Mutations in a nanobody modelled against a bacterial HD-GYP domain protein

The target was a bacterial HD-GYP domain-containing protein: MEVERTLFRKYVVHSLNDLKSRCNYLFSHCLNVSNITVSIGKRLDNGQVELNALELAGILHDIGKTRICSEILNKTGELTSDEWQTIKRHPEIGYVMLVNIEGMSKIAEGILFHHEQYDGSGYPLGLKGGQIPLFSRIIAVADAYDAMTANRPYRKKMTSKAAIEELIRCSGRQFDPEIVKVFLQAYNNHEIMYTM

The starting binder was a nanobody: QVQLVETGGGLVQPGGSLRLSCAASGFNFEISSIGWARQVPGKGLEWVSYINYRGNTSYQDSVKGRFTISRDNAKSTVYLQMNSLKPEDTAVYYCATERYYAYYGYPEYSWGQGTQVTVSS

Folding the sequences together gives this model.
């Protein structure tokens, strides 16, 4: 257990440093998503163990991108069909990277499905509603909000107001309505924290 | 160059039907998700229906059972069959497609110019 935790910490640190070196905005993104997911989780009355797992799932949700070639990952123009299919594998790659580490199966599952959409229109499996793990439903909202509001190369950021309007508009379709409701409560109480 | 051209709008009585078409060009239609949104007078833009690249569909609650979205990949066209139309369906209807980039965390959309649907006695 102590040896496994030490090896796990080295693996996580190495993987995050690799992500940072490949694509700096993804490192900041993962930290922001983690903070937002924890803020949501606190309002869902989850235990501390659940919050620690949720924090890790947020940090690690894009870890599979460390296995995508840099030319695709850093491309500035619109992706070809094949390149987009390659990018879409990152939840499955992240799952494989983590699933056999003791204690990580729930985190790995949360990462696997974080691009599923509440109405069944997502990937990789097209899961619908409650079939989507809770961690995945939380990450989806946090991920979208950060993507809309954070500085990213080659994309205009949205105001927080515009991003919130988009989350509400997509509630019940792309996003779990309960998670959107909880996010809005956290936001309105100034609980959504940014690190960058 | 991405182009989305909506056709099939018009004036119709309550209870009537219309079929909207969205002809798409300038992108890989077969891997794209495409939807219909509408601008209702006095309200913001709202999604109506969505069809992903696998053919899975979703609908706004107010149109379920009345509207049907479909796609024809051979013609690069998406359709919205609108039955049992109500005055509250009066809007400008826009076709939209998702655009994909490596820095993608939330989809960017390309929009058509829209087609007017008016449901009035």
């Amino acid at each position: 257990m102590e040896v496994e935790r030490t090896l796990f910490r080295k693996y996580v640190v190495h993987s995050l440093n690799d992500l940072k070196s490949r694509c700096n905005y993804l490192f900041s993104h993962c930290l922001n998503v983690s903070n937002i997911t924890v803020s949501i989780g606190k309002r869902l009355d989850n235990g501390q163990v659940e919050l620690n797992a949720l924090e890790l799932a947020g940090i690690l949700h894009d870890i599979g991108k460390t296995r995508i070639c840099s030319e695709i990952l850093n491309k500035t123009g619109e992706l070809t069909s094949d390149e987009w299919q390659t990018i879409k594998r990152h939840p499955e790659i992240g799952y494989v990277m983590l699933v056999n580490i003791e204690g990580m199966s729930k985190i790995a599952e949360g990462i696997l499905f974080h691009h599923e959409q509440y109405d069944g229109s997502g990937y990789p499996l097209g899961l619908k509603g409650g079939q989507i793990p809770l961690f995945s439903r939380i990450i989806a909202v946090a991920d979208a909000y950060d993507a809309m509001t954070a500085n990213r190369p080659y994309r205009k950021k949205m105001t927080s107001k515009a991003a919130i309007e988009e989350l509400i508009r997509c509630s019940g379709r792309q996003f779990d309505p309960e998670i959107v409701k909880v996010f809005l409560q956290a936001y309105n109480n100034h609980e959504i924290m940014y690190t960058m | 160059q991405v182009q989305l051209v909506e056709t099939g709008g018009g004036l119709v009585q309550p209870g009537g039907s219309l079929r909207l078409s969205c002809a798409a060009s300038g992108f890989n239609f077969e891997i794209s998700s495409i939807g219909w949104a509408r601008q209702v007078p006095g309200k913001g833009l709202e999604w109506v229906s969505y069809i992903n690249y696998r053919g899975n569909t979703s609908y706004q609650d107010s149109v379920k059972g009345r509207f049907t979205i479909s796609r024809d990949n051979a013609k690069s066209t998406v359709y919205l069959q609108m039955n049992s139309l109500k005055p509250e369906d009066t809007a400008v209807y826009y076709c939209a497609t998702e655009r994909y980039y490596a820095y993608y965390g939330y989809p960017e959309y390309s929009w058509g110019q829209g087609t007017q649907v008016t449901v009035s006695s």

The site included the target's Gly77–Leu79 loop, Trp84, the Asp119–Pro124 loop and a basic stretch around Arg152 and Arg155. The binder's CDR2 loop lay along Asp119–Pro124, while CDR3 reached from Glu78 to Glu166. Numbering is sequential along each chain, and mutations always refer to the binder. All structures and outcomes here were computed, and none was measured in a laboratory.

1. The first candidate changed tyrosine 104, which only grazed the target's Arg152, to glutamine. It ranked higher than the start and became the running best. Gln104 made no steady contact, but binder Tyr109 gained a hydrogen bond to target Arg173, so the benefit may have been indirect.

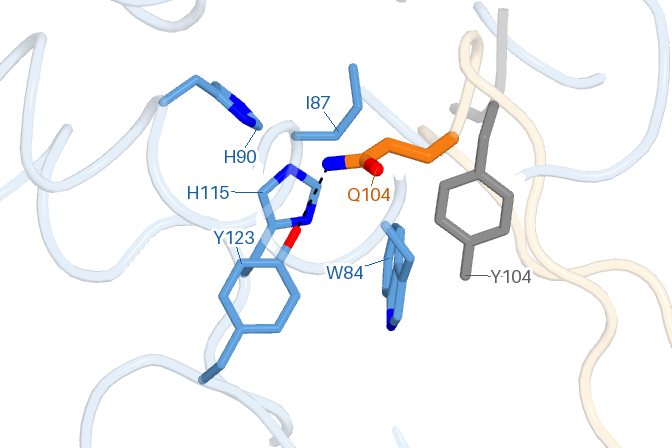
Tyrosine 104 to glutamine near target Trp84, His115 and Tyr123, with the old side chain gray, the new one orange and target residues blue. In every panel, a dashed line is a polar contact in that particular model; only those that persist from model to model count as bonds in the text.

2. This candidate combined tyrosine 53 to asparagine, tyrosine 103 to phenylalanine, glutamate 108 to arginine and tyrosine 109 to arginine. The originals had contacted the target's Lys88, Tyr25 and Arg152, Arg155, and Arg173, respectively. It ranked far lower and was dropped. No reliable pose emerged, and no single mutation could be blamed.

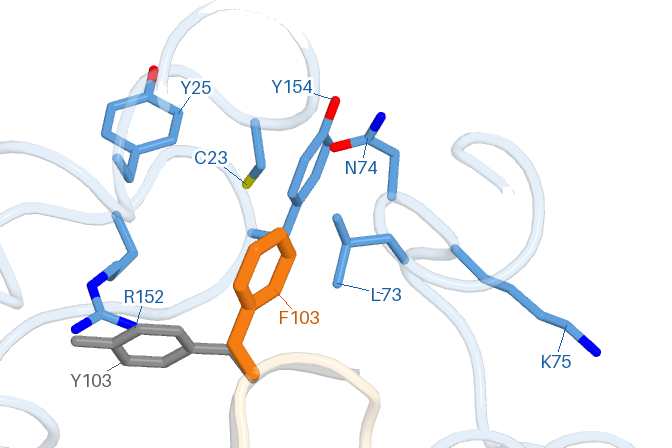
Tyrosine 103 to phenylalanine near target Tyr25, Arg152 and Tyr154.

3. Tyrosine 101, which rested on the target's Gly77 and Glu78, was changed to asparagine. Predicted binding weakened sharply, and the tyrosine stayed. The complex had no dependable pose, perhaps because a small amide could not cover this loop as a flat ring did.

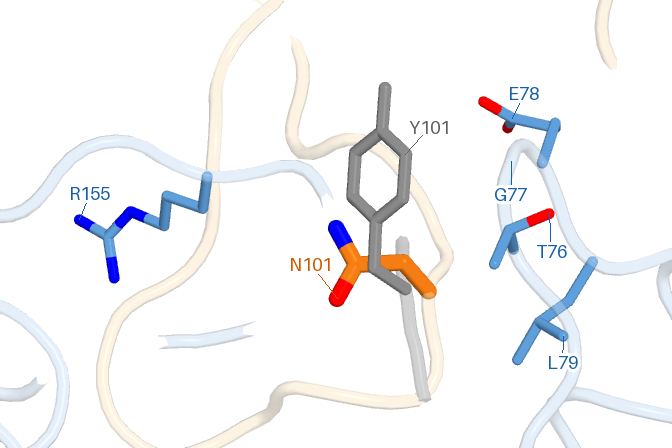
Tyrosine 101 to asparagine near target Gly77 and Glu78.

4. Next came tyrosine 100 to lysine; the tyrosine had packed against target Trp84 and shared a backbone hydrogen bond with Leu79. The modelled interaction got stronger, giving a new running best. Lysine kept both contacts and added a backbone hydrogen bond to Glu78. Its slimmer, flexible chain probably fitted better beside Trp84.

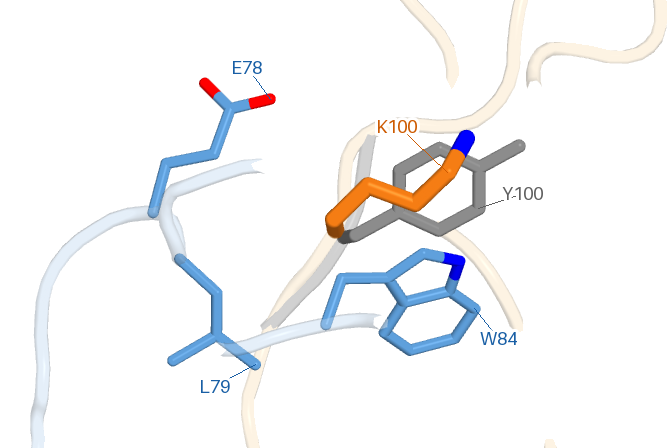
Tyrosine 100 to lysine near target Glu78, Leu79 and Trp84.

5. Asparagine 56, by then only brushing target Gly120, was changed to threonine. The mutation was predicted to stabilize the complex and was carried forward. Thr56 packed against Gly120, and binder Asn52 moved its hydrogen bond to the Ser121 backbone. The compact, branched side chain seemed to suit this loop.

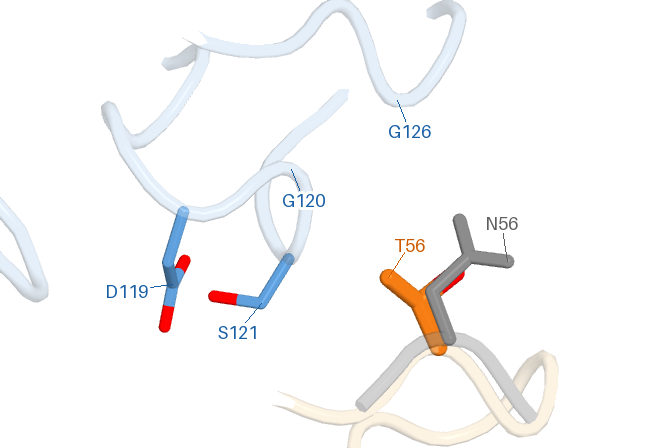
Asparagine 56 to threonine near target Gly120 and Ser121.

6. Tyrosine 103, lying against the target's Tyr25 and Tyr154, was changed to glutamate. The candidate was expected to be a much weaker binder and was discarded. Its placement was uncertain, suggesting that this design depended on the aromatic packing.

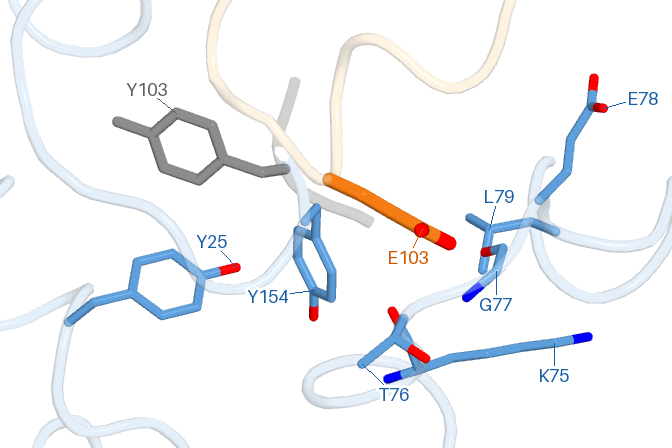
Tyrosine 103 to glutamate, overlaid on the earlier pose, near target Tyr25 and Tyr154.

7. Glutamate 108, salt-bridged to target Arg155, was changed to arginine. This was predicted to destabilize the complex greatly and was not kept. Arg108 hydrogen-bonded to target Gln174, which apparently did not make up for losing the charge pair and several hydrogen bonds elsewhere.

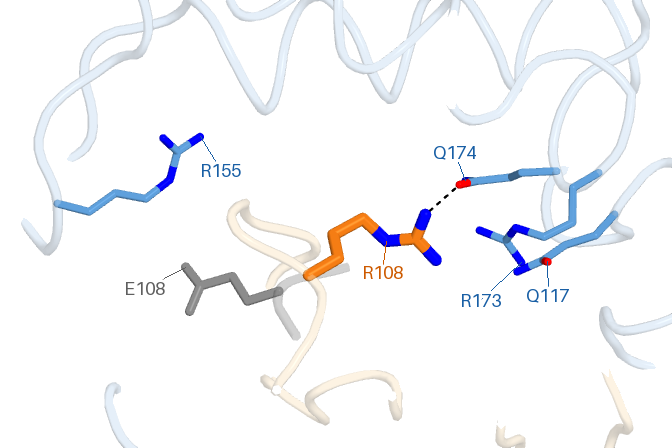
Glutamate 108 to arginine near target Arg155 and Gln174.

8. This candidate combined serine 33 to glycine, lysine 100 to tyrosine, glycine 105 to proline and tyrosine 106 to arginine. Ser33 and Gly105 had made little or no contact, Lys100 had held the target's Glu78, Leu79 and Trp84, and Tyr106 had packed against Ala144, Met148 and Glu166. It ranked far below the running best and was dropped. The binder shifted, and Arg106 made only glancing contacts, one plausible contributor.

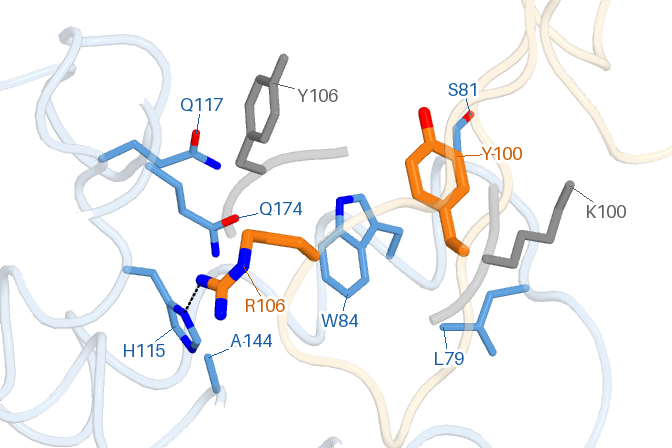
Tyrosine 106 to arginine and lysine 100 to tyrosine, with the old binder overlaid on the new pose, near target Trp84 and Ala144.

9. Isoleucine 31 to glycine, serine 58 to lysine, alanine 102 to histidine and tyrosine 103 to glutamine came together. The originals had touched the target's Ser81, Asp119, Leu73, and Tyr25 and Tyr154, respectively. The modelled interaction got much weaker, and none was retained. The binder moved and all those contacts were lost, with Gln103 settling on target Ile87.

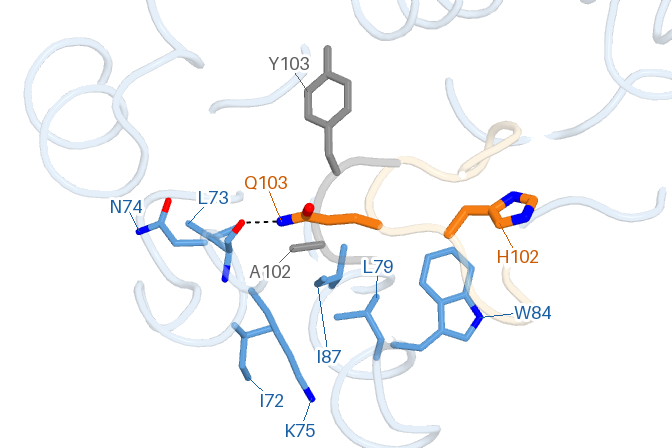
Tyrosine 103 to glutamine and alanine 102 to histidine near target Leu73, Trp84 and Ile87.

10. Tyrosine 101, still on target Gly77 and Glu78, was changed to valine. The candidate ranked lower and was set aside. Valine only skimmed the loop, suggesting that hydrophobicity could not replace the ring's breadth.

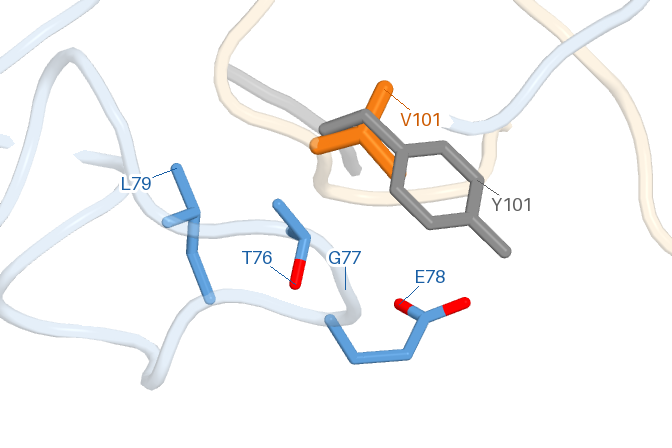
Tyrosine 101 to valine near target Gly77, Glu78 and Leu79.

11. The mutations were tyrosine 53 to leucine, serine 58 to valine, glutamate 108 to tyrosine and tyrosine 109 to phenylalanine. Both tyrosines had made only light contact, whereas Ser58 had hydrogen-bonded to target Asp119 and Glu108 had paired with Arg155. Predicted binding weakened greatly, so the running best stood. No trustworthy pose was found, possibly because both polar anchors were gone.

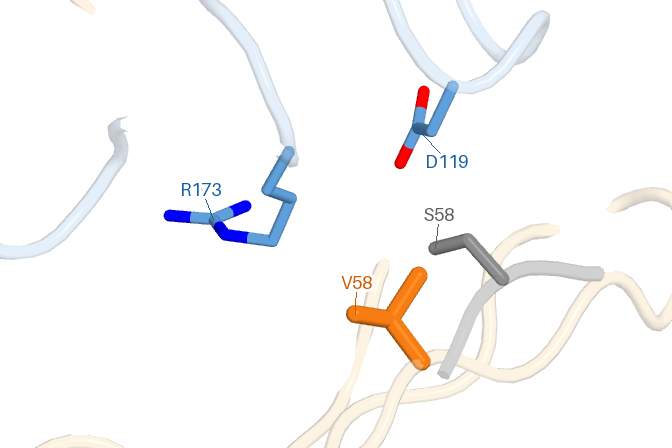
Serine 58 to valine near target Asp119 and Arg173.

12. Tyrosine 109, in loose contact with target Arg173 and Gln174, was changed to serine. It ranked far lower and was dropped. Serine made no steady contact, and binder Arg99 lost its salt bridge to target Glu78. The tyrosine's own light contacts did not explain so large an effect.

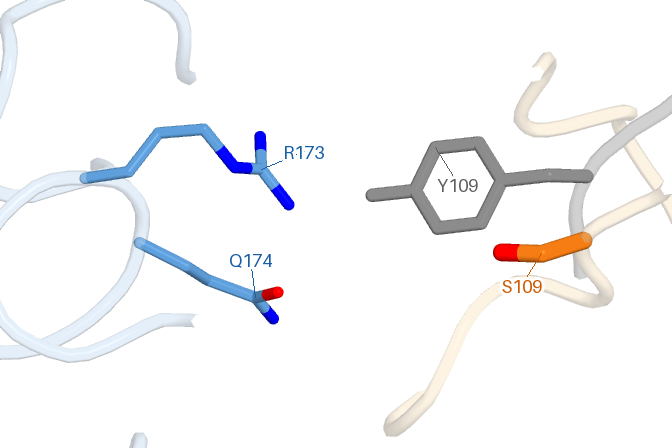
Tyrosine 109 to serine near target Arg173 and Gln174.

13. This candidate combined tyrosine 103 to glutamate, glutamine 104 to glutamate, glutamate 108 to arginine and tyrosine 109 to arginine. The originals had met the target's Tyr25 and Tyr154, Trp84, Arg155, and Arg173 and Gln174, respectively. It was expected to be a stronger binder and became the running best. Glu103 formed salt bridges with target Arg152 and Arg155 and a hydrogen bond to Tyr154. Glu104 packed against Trp84 and His115 and hydrogen-bonded to Tyr123. Arg109 paired with Glu166, although both new arginines lay near positive target residues. Glu103 and Arg108 had each ranked far lower alone, so the gain apparently depended on the combination, perhaps with Glu103 taking over Arg155 from Glu108.

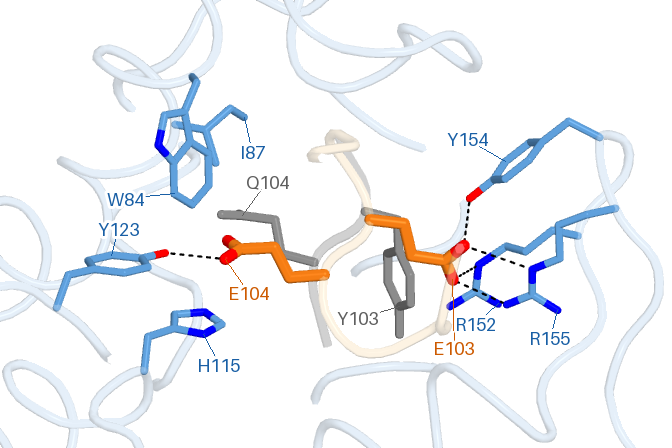
Tyrosine 103 to glutamate and glutamine 104 to glutamate near target Trp84, Tyr123, Arg152 and Arg155.

14. Isoleucine 31 to tyrosine, lysine 100 to tyrosine, glutamate 103 to tyrosine and tyrosine 106 to arginine were made together. Ile31 and Lys100 had both packed against target Trp84, Glu103 had bridged Arg152 and Arg155, and Tyr106 had lain on Met148, Arg155 and Met158. The set was predicted to destabilize the complex severely and was discarded. The pose shifted, and a new salt bridge from Arg106 to target Glu166 apparently could not offset the lost contacts.

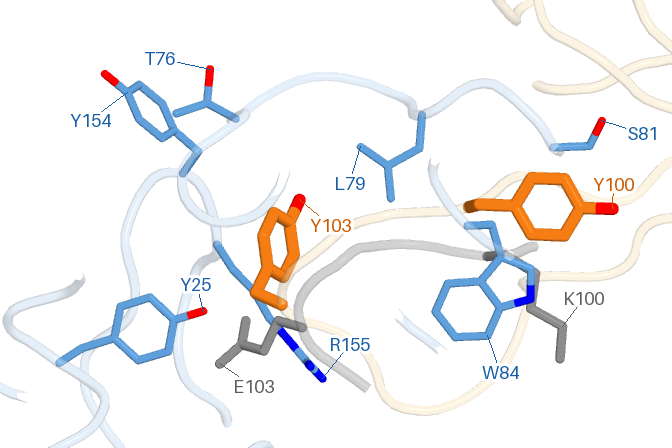
Glutamate 103 to tyrosine and lysine 100 to tyrosine near target Tyr25, Trp84 and Arg155.

15. Asparagine 52, which packed against target Ser121 and hydrogen-bonded to its backbone, was changed to glutamine. The modelled interaction got weaker, and asparagine stayed. Glutamine kept those contacts and added another hydrogen bond to Ser121, so the contacts did not account for the decline.

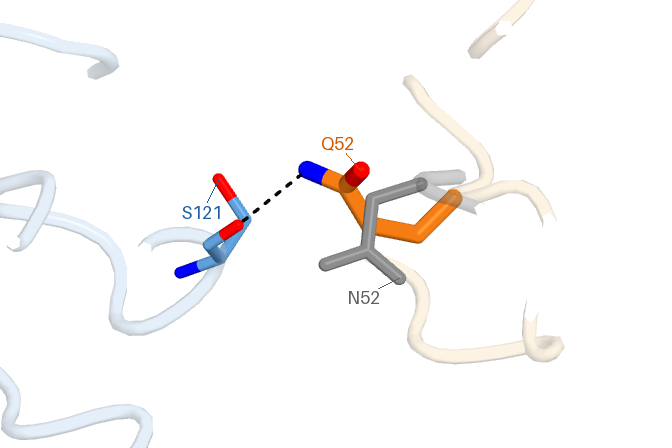
Asparagine 52 to glutamine beside target Ser121.

16. Glutamate 103, paired with target Arg152 and Arg155, was changed to tyrosine on its own. This was predicted to weaken binding and was not adopted. The ring packed against Tyr25, Ala147 and both arginines but could not form salt bridges, which suggested that charge mattered more in the remodelled loop.

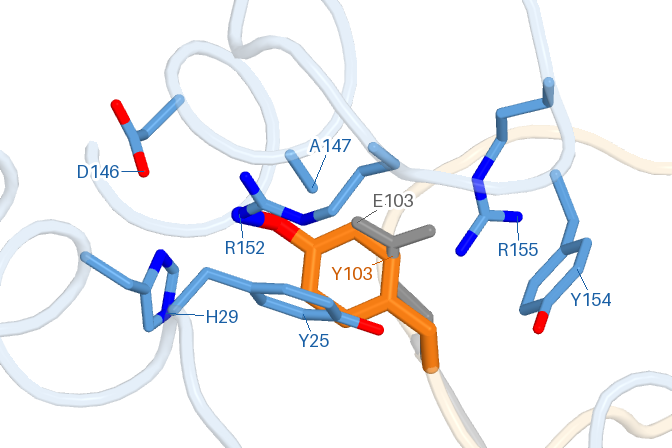
Glutamate 103 to tyrosine near target Tyr25, Arg152 and Arg155.

17. Tyrosine 101, now spanning target Thr76 to Glu78, was changed to glutamate. The candidate ranked far lower and was dropped. Glu101 retained only the Gly77 contact. Like asparagine and valine, it probably covered too little of the loop, and target Glu78 may also have repelled it.

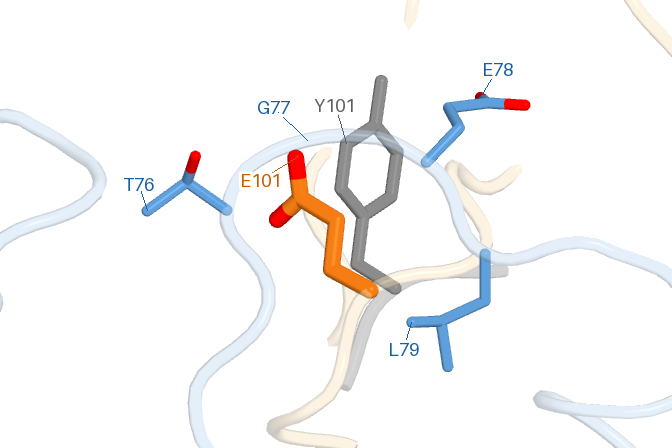
Tyrosine 101 to glutamate near target Thr76, Gly77 and Glu78.

18. Lysine 100, in contact with target Leu79 and Trp84, was changed to phenylalanine. A much weaker binder was predicted, and lysine stayed. The ring added packing on Leu79 and Ser81, but the pose shifted and binder Ile31 left Ser81 and Trp84. As with tyrosine, a bulky ring appeared to fit less well here.

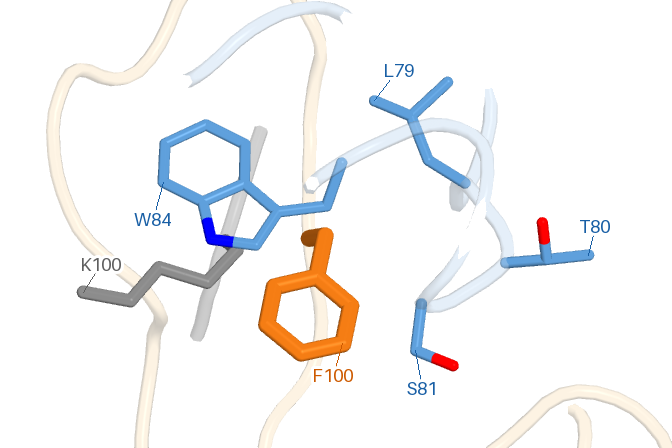
Lysine 100 to phenylalanine near target Leu79, Ser81 and Trp84.

Candidate 13 was the best overall, ranking far above the start with a confidently predicted interface. It carried Thr56, Lys100, Glu103, Glu104, Arg108 and Arg109: QVQLVETGGGLVQPGGSLRLSCAASGFNFEISSIGWARQVPGKGLEWVSYINYRGTTSYQDSVKGRFTISRDNAKSTVYLQMNSLKPEDTAVYYCATERKYAEEGYPRRSWGQGTQVTVSS

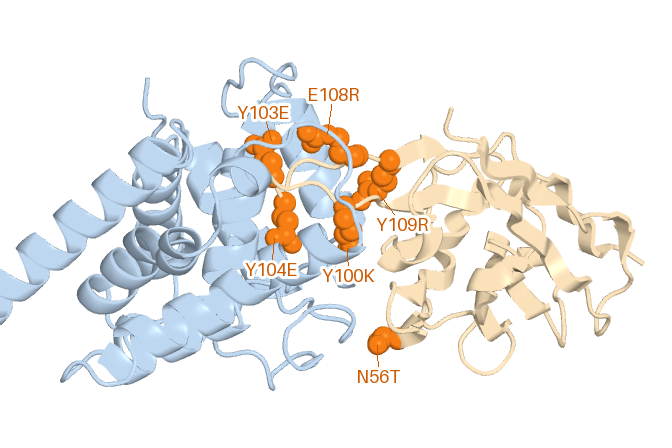
The final complex, with the target pale blue, the binder pale orange and side chains that differ from the start as orange spheres.

Against this target, the predictions favored a broad tyrosine ring at binder position 101 over the Thr76–Glu78 loop, and a slender lysine at 100 beside Trp84. Along Asp119–Ser121 they favored short polar side chains: Asn52, Thr56 and the retained Ser58. Glutamate at 103 suited the target's Arg152 and Arg155, but only in the loop that also carried Glu104, Arg108 and Arg109, whose separate contributions were unresolved. Ile31 and Tyr106 supplied packing on Trp84 and the target's methionines, though neither was mutated alone. The predictions disfavored rings at 100, smaller side chains at 101, glutamine at 52, serine at 109, and introducing either Glu103 or Arg108 in isolation.